# Reading a binder interface, one substitution at a time: pyridoxamine 5'-phosphate oxidase

The target is pyridoxamine 5'-phosphate oxidase, the enzyme that makes the active form of vitamin B6.

Target sequence: MSDSPAPERPLEQTVFDEWPDAVRALFDGSSLTSKAGFTASLLSVDTNGHIRTSLLGVGELYAPDSRTLCIALWPLARATRAITQSGRAALSFVCDEAFYQVQLRVKPLASVAGDDSGLVYLIGSIDTAEAQSVRYARLTSGITFELAEEREAVLDRWERQIEHLKQAAAGASRLDV

The binder is a 66-residue helical miniprotein.

Starting design: SLEEEILKFAEDMFEEFQQNIINLYKGMDLDEIKEALAKSLDDYTEEEIEAIAKAIAKLIEEKRAQ

Predicted structure:
Amino acid sequence: MSDSPAPERPLEQTVFDEWPDAVRALFDGSSLTSKAGFTASLLSVDTNGHIRTSLLGVGELYAPDSRTLCIALWPLARATRAITQSGRAALSFVCDEAFYQVQLRVKPLASVAGDDSGLVYLIGSIDTAEAQSVRYARLTSGITFELAEEREAVLDRWERQIEHLKQAAAGASRLDV
Amino acid sequence: SLEEEILKFAEDMFEEFQQNIINLYKGMDLDEIKEALAKSLDDYTEEEIEAIAKAIAKLIEEKRAQ
């Protein structure tokens, strides 16, 4: 007994395969202006085996239900190339003072007619996920950024991207039934 | 080379993916493609952007020749 436990076991971990309500609200495609400083890290493994990290904002992520995440990426971005070839990605971020790691199985998501953005959409299902915190310290923030001089243009683009993601996700849902 | 890698990647992708690339860049010359790529892809060097632009131009030409 004494060789295994640290007193009070400082690590708290929750394993899940459905979005907690707070995370679902983060990725619900709404209130982009108030969420604009949020960043998630998208992790991929390239064909050379290197782990690469891309920073995404709320205009690039949409959870249409409790097990799903849709992602908008440029077609030839390093992450897009890596993920479309591997079928896998991870997402990490801080929410409610906990560190999240989400393992995704990813496939292409068809865009809708009239979408001329040129973006590639991916749809990921949660394979497994975890949230971690420690009792002796508060995790106060993750990576954040402030939108610069082109803030309004970025927010306008994000609103259009999210609308397209919502439409694509809805179309995929209809085809599944 | 990066150009060859990108062209093969695009050619191996599903038809909608290829069509998206073509629609983004059709009608552009190489310099216009490079400028558009630099605005959308922020983790590549200028030399890499040029290689990607050349691969795109080849993909477009191959589809026109079919």

All structures and outcomes here are computed; nothing has been measured.

In the starting model, the binder's first helix lies along a target helix containing T80, R81, T84 and Q85. Binder I6, F9 and F17 pack on target L76, while binder E5 pairs with R81. Binder I21 and L24, on the second helix, cover P75. On the other side, binder Y44 and E48 engage R78, and S40 and L41 meet W74. The site therefore mixes a greasy patch (W74, P75, L76) with positive charge (R78, R81).

Each round tries substitutions on the best design so far, the parent. A version that outperforms becomes the new parent; otherwise the parent stays.

## Round 1: E16Q, D43G and Y44L

What happens when helix 1 loses a charge at E16 and the loop before helix 4 is simplified at D43 and Y44?

Result: the triple variant underperforms the parent in silico by a wide margin.

In the parent, E16 hydrogen-bonds to S111, the backbone of D43 hydrogen-bonds to R78, and Y44 reaches the backbone of L76 and also R81. The variant has no reliably placed complex, so its contacts cannot be read. Losing polar groups beside S111 and R81 may contribute, but the three changes cannot be separated.

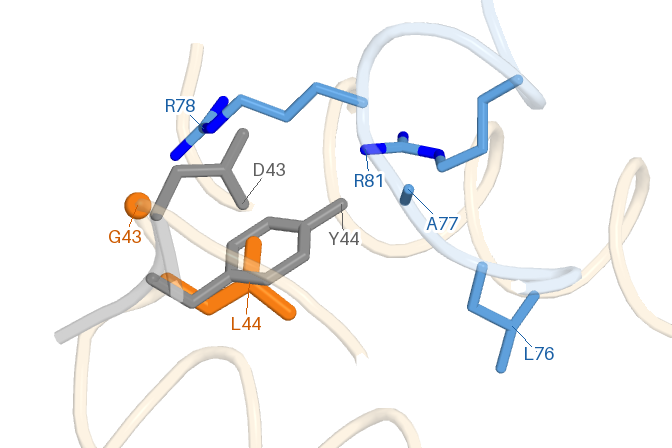
Y44L and D43G laid onto the earlier design's pose, old side chains gray and new ones orange, with target L76, A77, R78 and R81 in blue. The close-ups each come from a single predicted structure, whose polar contacts are dashed; a bond that most other predictions lack is treated as absent in the text.

## Round 2: F9H, E16G and E48Y

How does the parent respond to a smaller, more polar ring at F9, no side chain at E16, and an aromatic in place of acid at E48?

Result: in silico, this set falls far short of the parent.

F9 packs on L76, R81 and Q85, E16 bonds to S111, and E48 forms a salt bridge with R78. The model finds no dependable pose for the variant. Tyrosine cannot replace the negative charge opposite R78, which is one plausible cost among three.

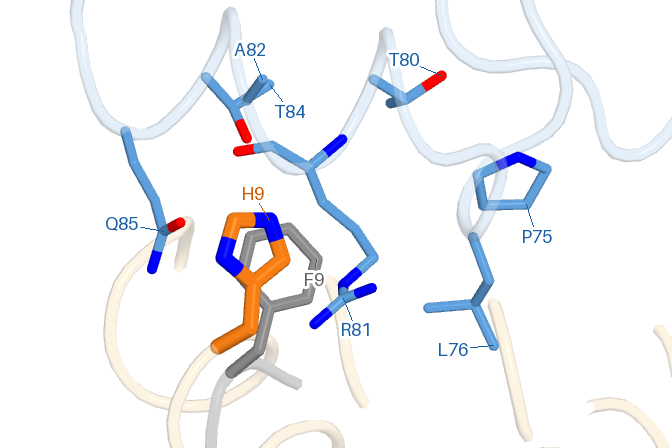
F9H laid onto the earlier design's pose, with target P75, L76, T80, R81, A82, T84 and Q85.

## Round 3: F9N, L24T and I52F

Can helix 1 take an amide at F9 and helix 2 a small polar residue at L24, while helix 4 gains bulk at I52?

Result: the combination underperforms heavily in silico.

F9 and L24 both supply greasy contacts, the latter to P75 and G118, whereas I52 only grazes L76. With the substitutions, the predicted complex is no longer trustworthy. Swapping two hydrophobic side chains for polar ones probably suits this patch poorly, though I52F may share the blame.

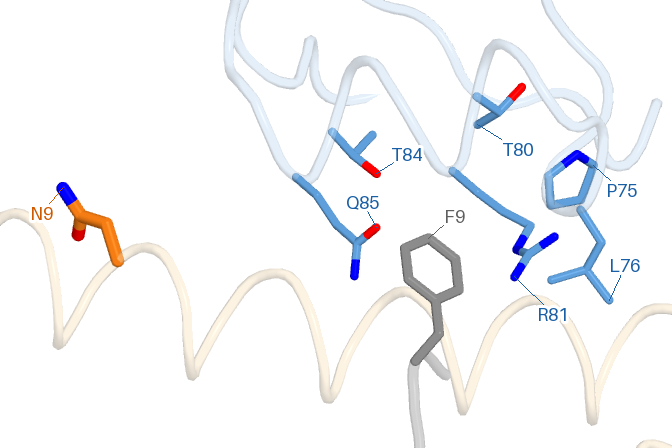
F9N laid onto the earlier design's pose, with target P75, L76, T80, R81, T84 and Q85.

## Round 4: Y44R

What does a positive charge do at Y44, in the loop before helix 4?

Result: Y44R alone underperforms the parent in silico, and by a lot.

Y44 packs on R78 and hydrogen-bonds to both R81 and the backbone of L76. The arginine variant has no confidently predicted placement. The likely reason is charge: a third arginine beside R78 and R81 invites repulsion.

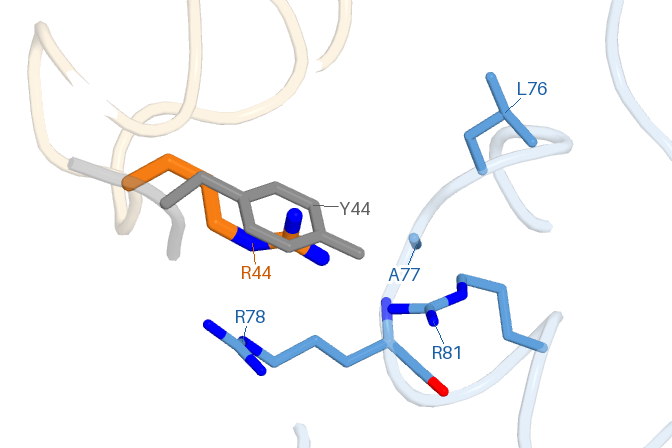
Y44R laid onto the earlier design's pose, with target L76, A77, R78 and R81.

## Round 5: I6T

Does I6, near the start of helix 1, need to be greasy, or will a smaller, more polar threonine do?

Result: the threonine version is far behind the parent in silico.

I6 packs on L76 and R81. After the change, the modelled complex cannot be placed with confidence. Threonine offers less hydrophobic surface to L76, which may explain the loss.

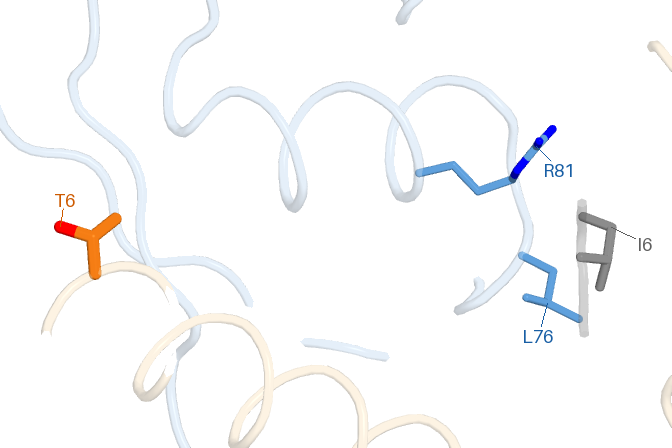
I6T laid onto the earlier design's pose, with target L76 and R81.

## Round 6: F17Y, N23K and S40Q

What follows from adding a hydroxyl at F17, a positive charge at N23 on helix 2, and a longer polar chain at S40 on helix 3?

Result: the triple variant outperforms the parent in silico, and all three substitutions carry forward.

Y17 gives up the contact with L76 but packs on P75, T80 and V120 and hydrogen-bonds to the backbone of P75. K23, where asparagine had no steady contact, now bonds to the backbone of D115 and packs on D116 and G118. Q40 keeps the same contacts with W74. Lysine's charge plausibly suits the acidic D115 and D116, but no variant isolates its share.

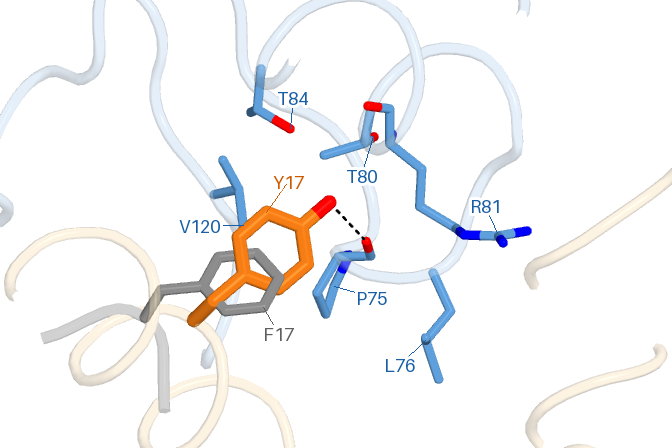
F17Y with target P75, L76, T80, R81, T84 and V120.

## Round 7: I21A, L24N and E48Q

Can helix 2 be trimmed at I21 and made polar at L24 while E48 loses its charge?

Result: in silico, the set underperforms the parent by a large margin.

I21 packs on P75 and L76, L24 on W74, P75 and G118, and E48 pairs with R78. The variant yields no pose worth reading. Less greasy cover and a lost salt bridge are both reasonable suspects, and the round cannot choose between them.

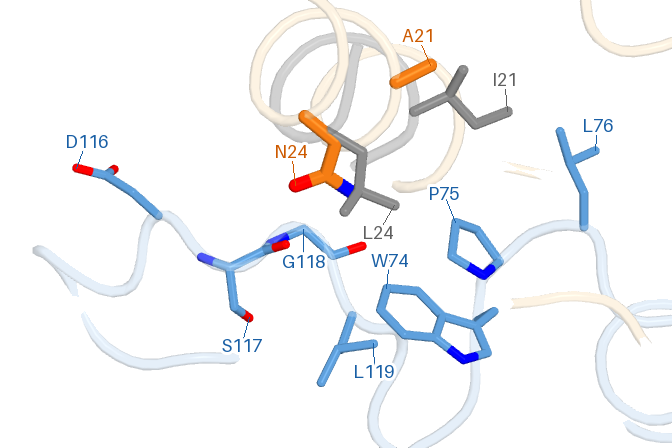
L24N and I21A laid onto the earlier design's pose, with target W74, P75, L76, D116, S117, G118 and L119.

## Round 8: D42G

Does D42, a loop residue beside D43, matter if it is replaced by glycine?

Result: D42G underperforms in silico, by a clear but not extreme amount.

Neither residue has a steady contact with the target, so the contacts do not explain the drop. Glycine is more flexible than aspartate, and a looser loop is one possibility.

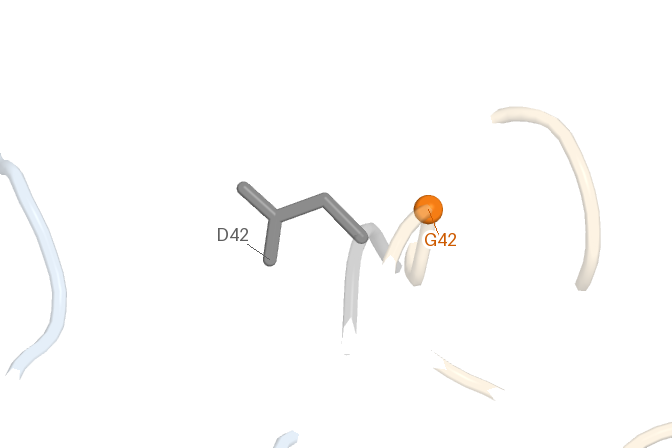
D42G, where no target residue is close enough to be drawn.

## Round 9: D12E, L24A and A57Q

What does the parent make of a longer acid at D12, a much smaller side chain at L24, and an amide at A57 on helix 4?

Result: together they outperform the parent in silico, so E12, A24 and Q57 carry forward.

The contacts alone would not suggest this. A24 only grazes W74, S117 and G118, where leucine had packed on W74, P75 and G118. Positions 12 and 57 touch nothing steadily before or after, and M13 loses T84. The source of the gain remains open.

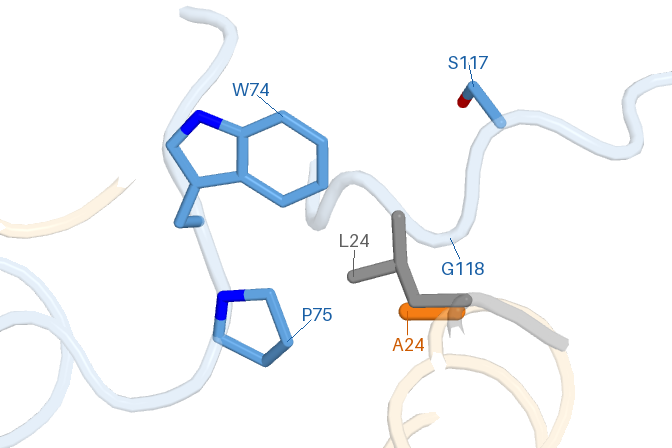
L24A with target W74, P75, S117 and G118.

## Round 10: E16L

What if E16, the acid bonded to S111, becomes a greasy leucine?

Result: E16L outperforms the parent in silico by a wide margin and carries forward.

The change removes the hydrogen bonds to S111 and the packing on A110, and L16 itself merely brushes T84. Elsewhere, E12 now packs on R81, forms a salt bridge with it and hydrogen-bonds to Q85. I6 loses L76 and R81, and F9 loses Q85. The gain probably owes more to this rearrangement than to L16's own contacts, with the E12–R81 charge pair a likely part of it.

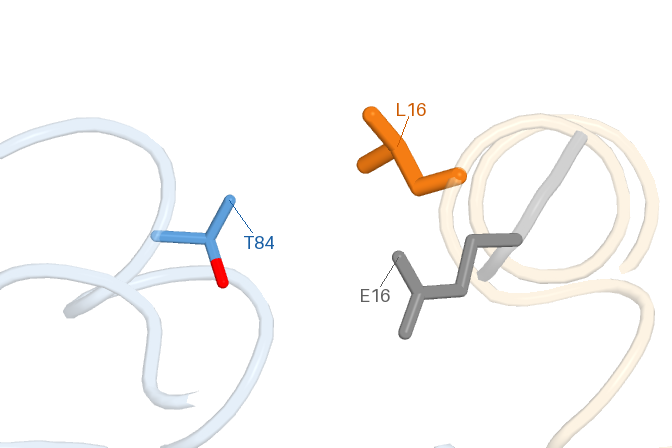
E16L, with the old binder laid onto the new pose, and target T84.

## Round 11: N20H, Q40F and E48D

How do a ring at N20, an aromatic at Q40 and a shorter acid at E48 fare together?

Result: the trio underperforms the parent heavily in silico.

N20 packs on P75, G118 and V120 and hydrogen-bonds to the backbone of G118 and L119. Q40 packs on W74, and E48 pairs with R78. No reliable complex is predicted for the variant. Histidine is bulkier than asparagine and may not fit N20's place, but the other two changes are equally exposed to blame.

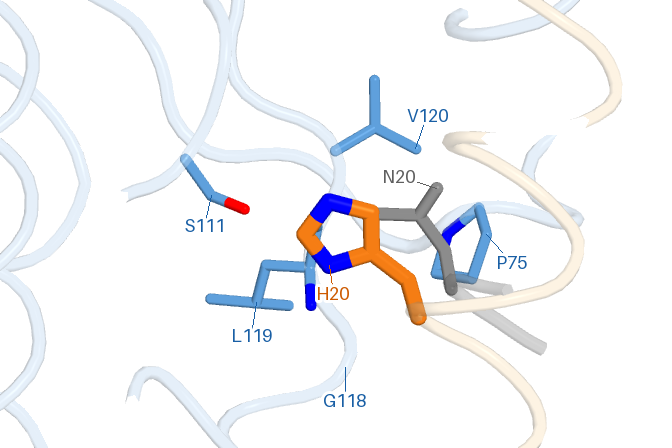
N20H with target P75, S111, G118, L119 and V120.

## Round 12: M13R, Y44M and I56A

Can helix 1 carry a positive charge at M13 while Y44 becomes methionine and I56, on helix 4, shrinks to alanine?

Result: in silico, this version lands far below the parent.

M13 packs on L76, T80 and R81, but R13 only grazes Q85. M44 keeps R78 without the hydrogen bond to L76's backbone, and A56 barely meets L76. E12 loses its packing on R81 and its bond to Q85, and D43 loses its salt bridge with R52. Repulsion between R13 and R81 is a likely contributor, not a proven sole cause.

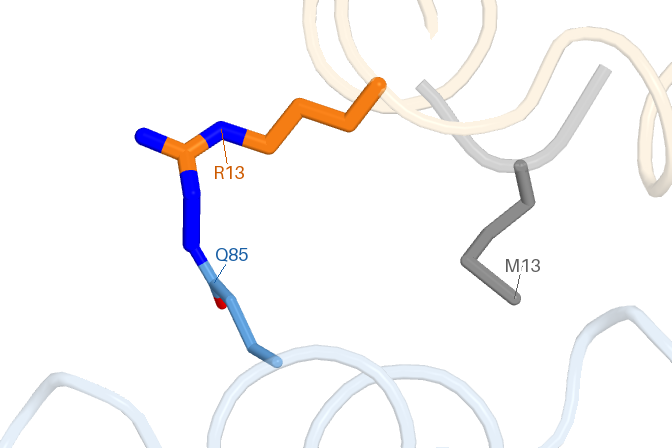
M13R, with the old binder laid onto the new pose, and target Q85.

## Round 13: M13L

If the side chain stays greasy, does it matter whether position 13 holds methionine or leucine?

Result: leucine underperforms methionine here in silico, though not drastically.

L13 keeps L76 and R81 but loses T80. Around it, F9 and Y25 lose L76 and E12 stops packing on R81, while F14 gains L76 and both F9 and D43 gain packing on R78. Leucine's different shape may pack less well here, so hydrophobicity alone does not appear to be enough.

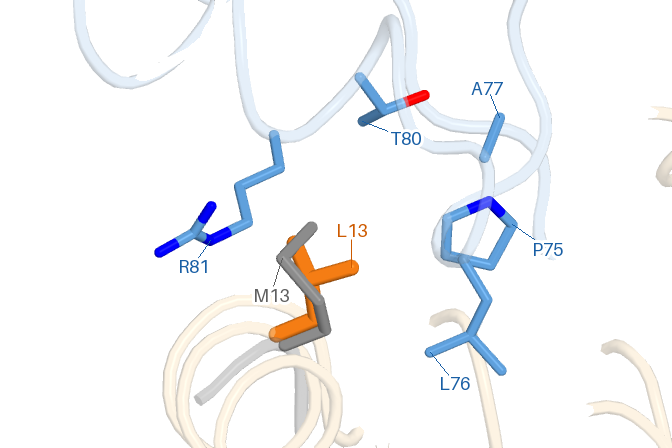
M13L with target P75, L76, A77, T80 and R81.

## Round 14: E12N, Q40S and Y44F

What becomes of the parent without the charge at E12, the longer amide at Q40 and the hydroxyl at Y44?

Result: the set underperforms the parent in silico by a plain margin.

N12 only grazes R81 and Q85, so the salt bridge is gone. F44 still packs on R78 but no longer bonds to the backbone of L76. S40 keeps its packing on W74. The missing negative charge opposite R81 is a sensible partial explanation; the lost hydroxyl may be another.

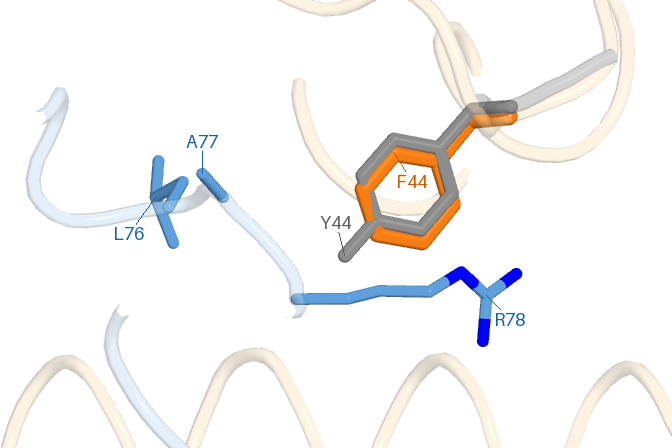
Y44F with target L76, A77 and R78.

## Round 15: F9E, M13H and Y25F

With arginines nearby, what do an acid at F9, a histidine at M13 and a plain ring at Y25 bring?

Result: the trio is well below the parent in silico.

E9 does form salt bridges with R78 and R81, and H13 hydrogen-bonds to the backbone of A77. But F9's packing on L76 disappears, D43 loses its salt bridge with R78, and E12 loses Q85. F25 still packs on L76. The new acid may simply compete for arginines that are already paired, while giving up greasy contact.

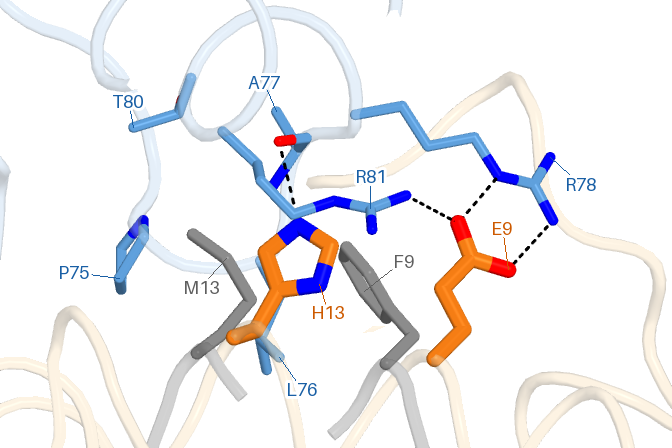
M13H and F9E with target P75, L76, A77, R78, T80 and R81.

## Round 16: E12D, A24G and D42A

Does a shorter acid suffice at E12 when A24 becomes glycine and D42 becomes alanine?

Result: these substitutions leave the design far behind the parent in silico.

D12 keeps the salt bridge with R81 but loses the packing there and the hydrogen bond to Q85. G24 only skims S117 and G118, as alanine did, and position 42 still touches nothing. N20 also loses P75 and its bond to the backbone of G118. Aspartate's shorter reach may explain the thinner contacts at 12, but not necessarily the whole drop.

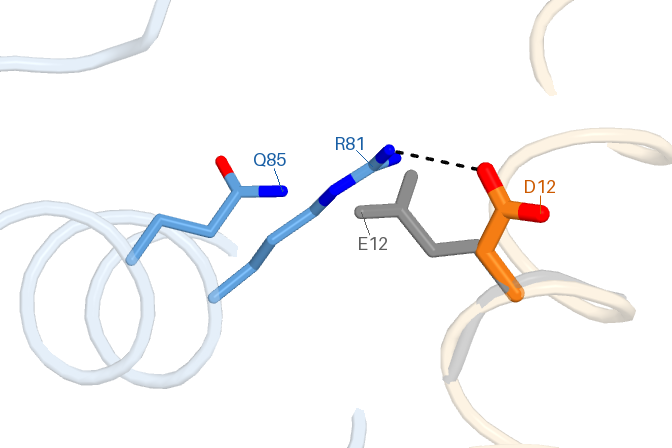
E12D with target R81 and Q85.

## Round 17: F9N

What does asparagine do at F9 when nothing else changes?

Result: F9N underperforms the parent in silico, clearly though not hugely.

N9 gains a hydrogen bond to R81 and still packs on it, but contact with L76 is lost. M13 and Y25 also lose L76, and E12 stops packing on R81; F14 picks up L76. Small and polar, asparagine is probably a poor substitute for phenylalanine against a greasy leucine.

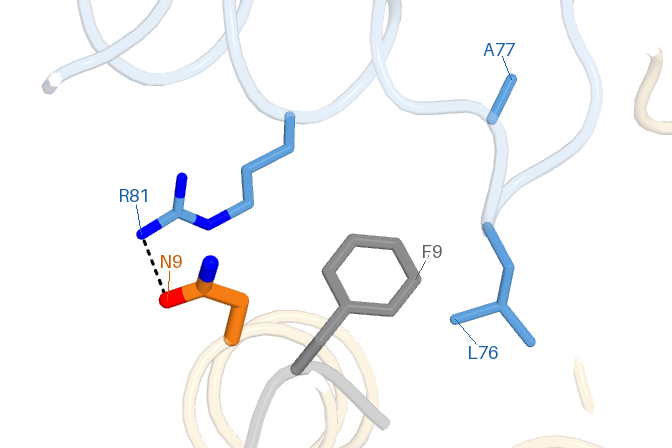
F9N with target L76, A77 and R81.

## Round 18: F9Y, E12A and Y25R

How does the parent take a hydroxyl at F9, no charge at E12 and a positive charge at Y25?

Result: the combination underperforms by a wide margin in silico.

F9 and Y25 both pack on L76, and E12 holds R81 and Q85. The variant's complex is not confidently modelled. Alanine cannot pair with R81, which likely hurts, but the effect of F9Y cannot be judged from this mixture.

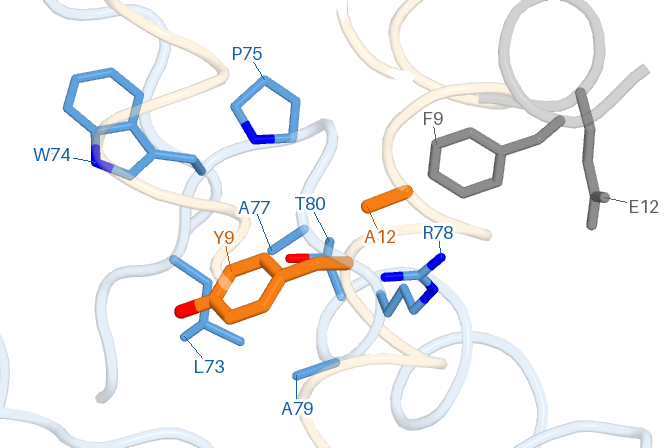
F9Y and E12A laid onto the earlier design's pose, with target L73, W74, P75, A77, R78, A79 and T80.

## The best design

The best design is the parent set by E16L. It far outperforms the starting design in silico and differs from it by D12E, E16L, F17Y, N23K, L24A, S40Q and A57Q.

Best design: SLEEEILKFAEEMFELYQQNIIKAYKGMDLDEIKEALAKQLDDYTEEEIEAIAKAIQKLIEEKRAQ

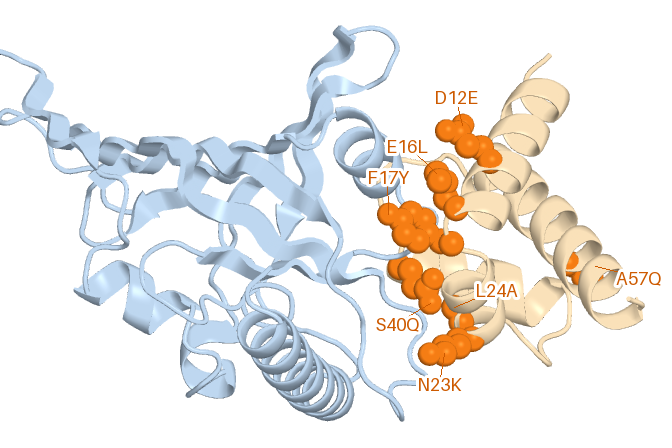
The whole final complex, target pale blue and binder pale orange, with the side chains that differ from the start as orange spheres.

## What this target wants from a binder

The predictions favor greasy side chains over L76. F9 is the clearest case: asparagine alone loses ground, and no mixture containing another residue there succeeds. M13 is preferred to leucine, the only swap tested alone. I6T alone fails in the starting design, yet I6's own contacts later vanish in the best one, so its role may depend on context.

They also favor acids facing the arginines: E12 toward R81, E48 toward R78, and D43 toward R52 and R78. Replacements at these positions were tried only in mixtures, so this advice rests partly on charge logic. More acid is not automatically better, as the F9E mixture suggests. Adding positive charge here looks unwise: Y44R fails alone, and M13R fails in company. Tyrosine at 44 remains the safest choice.

Leucine at 16 has the strongest single-change support, even though it gives up visible hydrogen bonds. K23 beside D115 and D116, and Y17 near T80 and V120, look promising, but they arrived together with Q40. A24 came in with a successful group, so bulk there seems unnecessary. Finally, keep D42: glycine loses there without any contact to explain it, a reminder that contacts are not the whole story.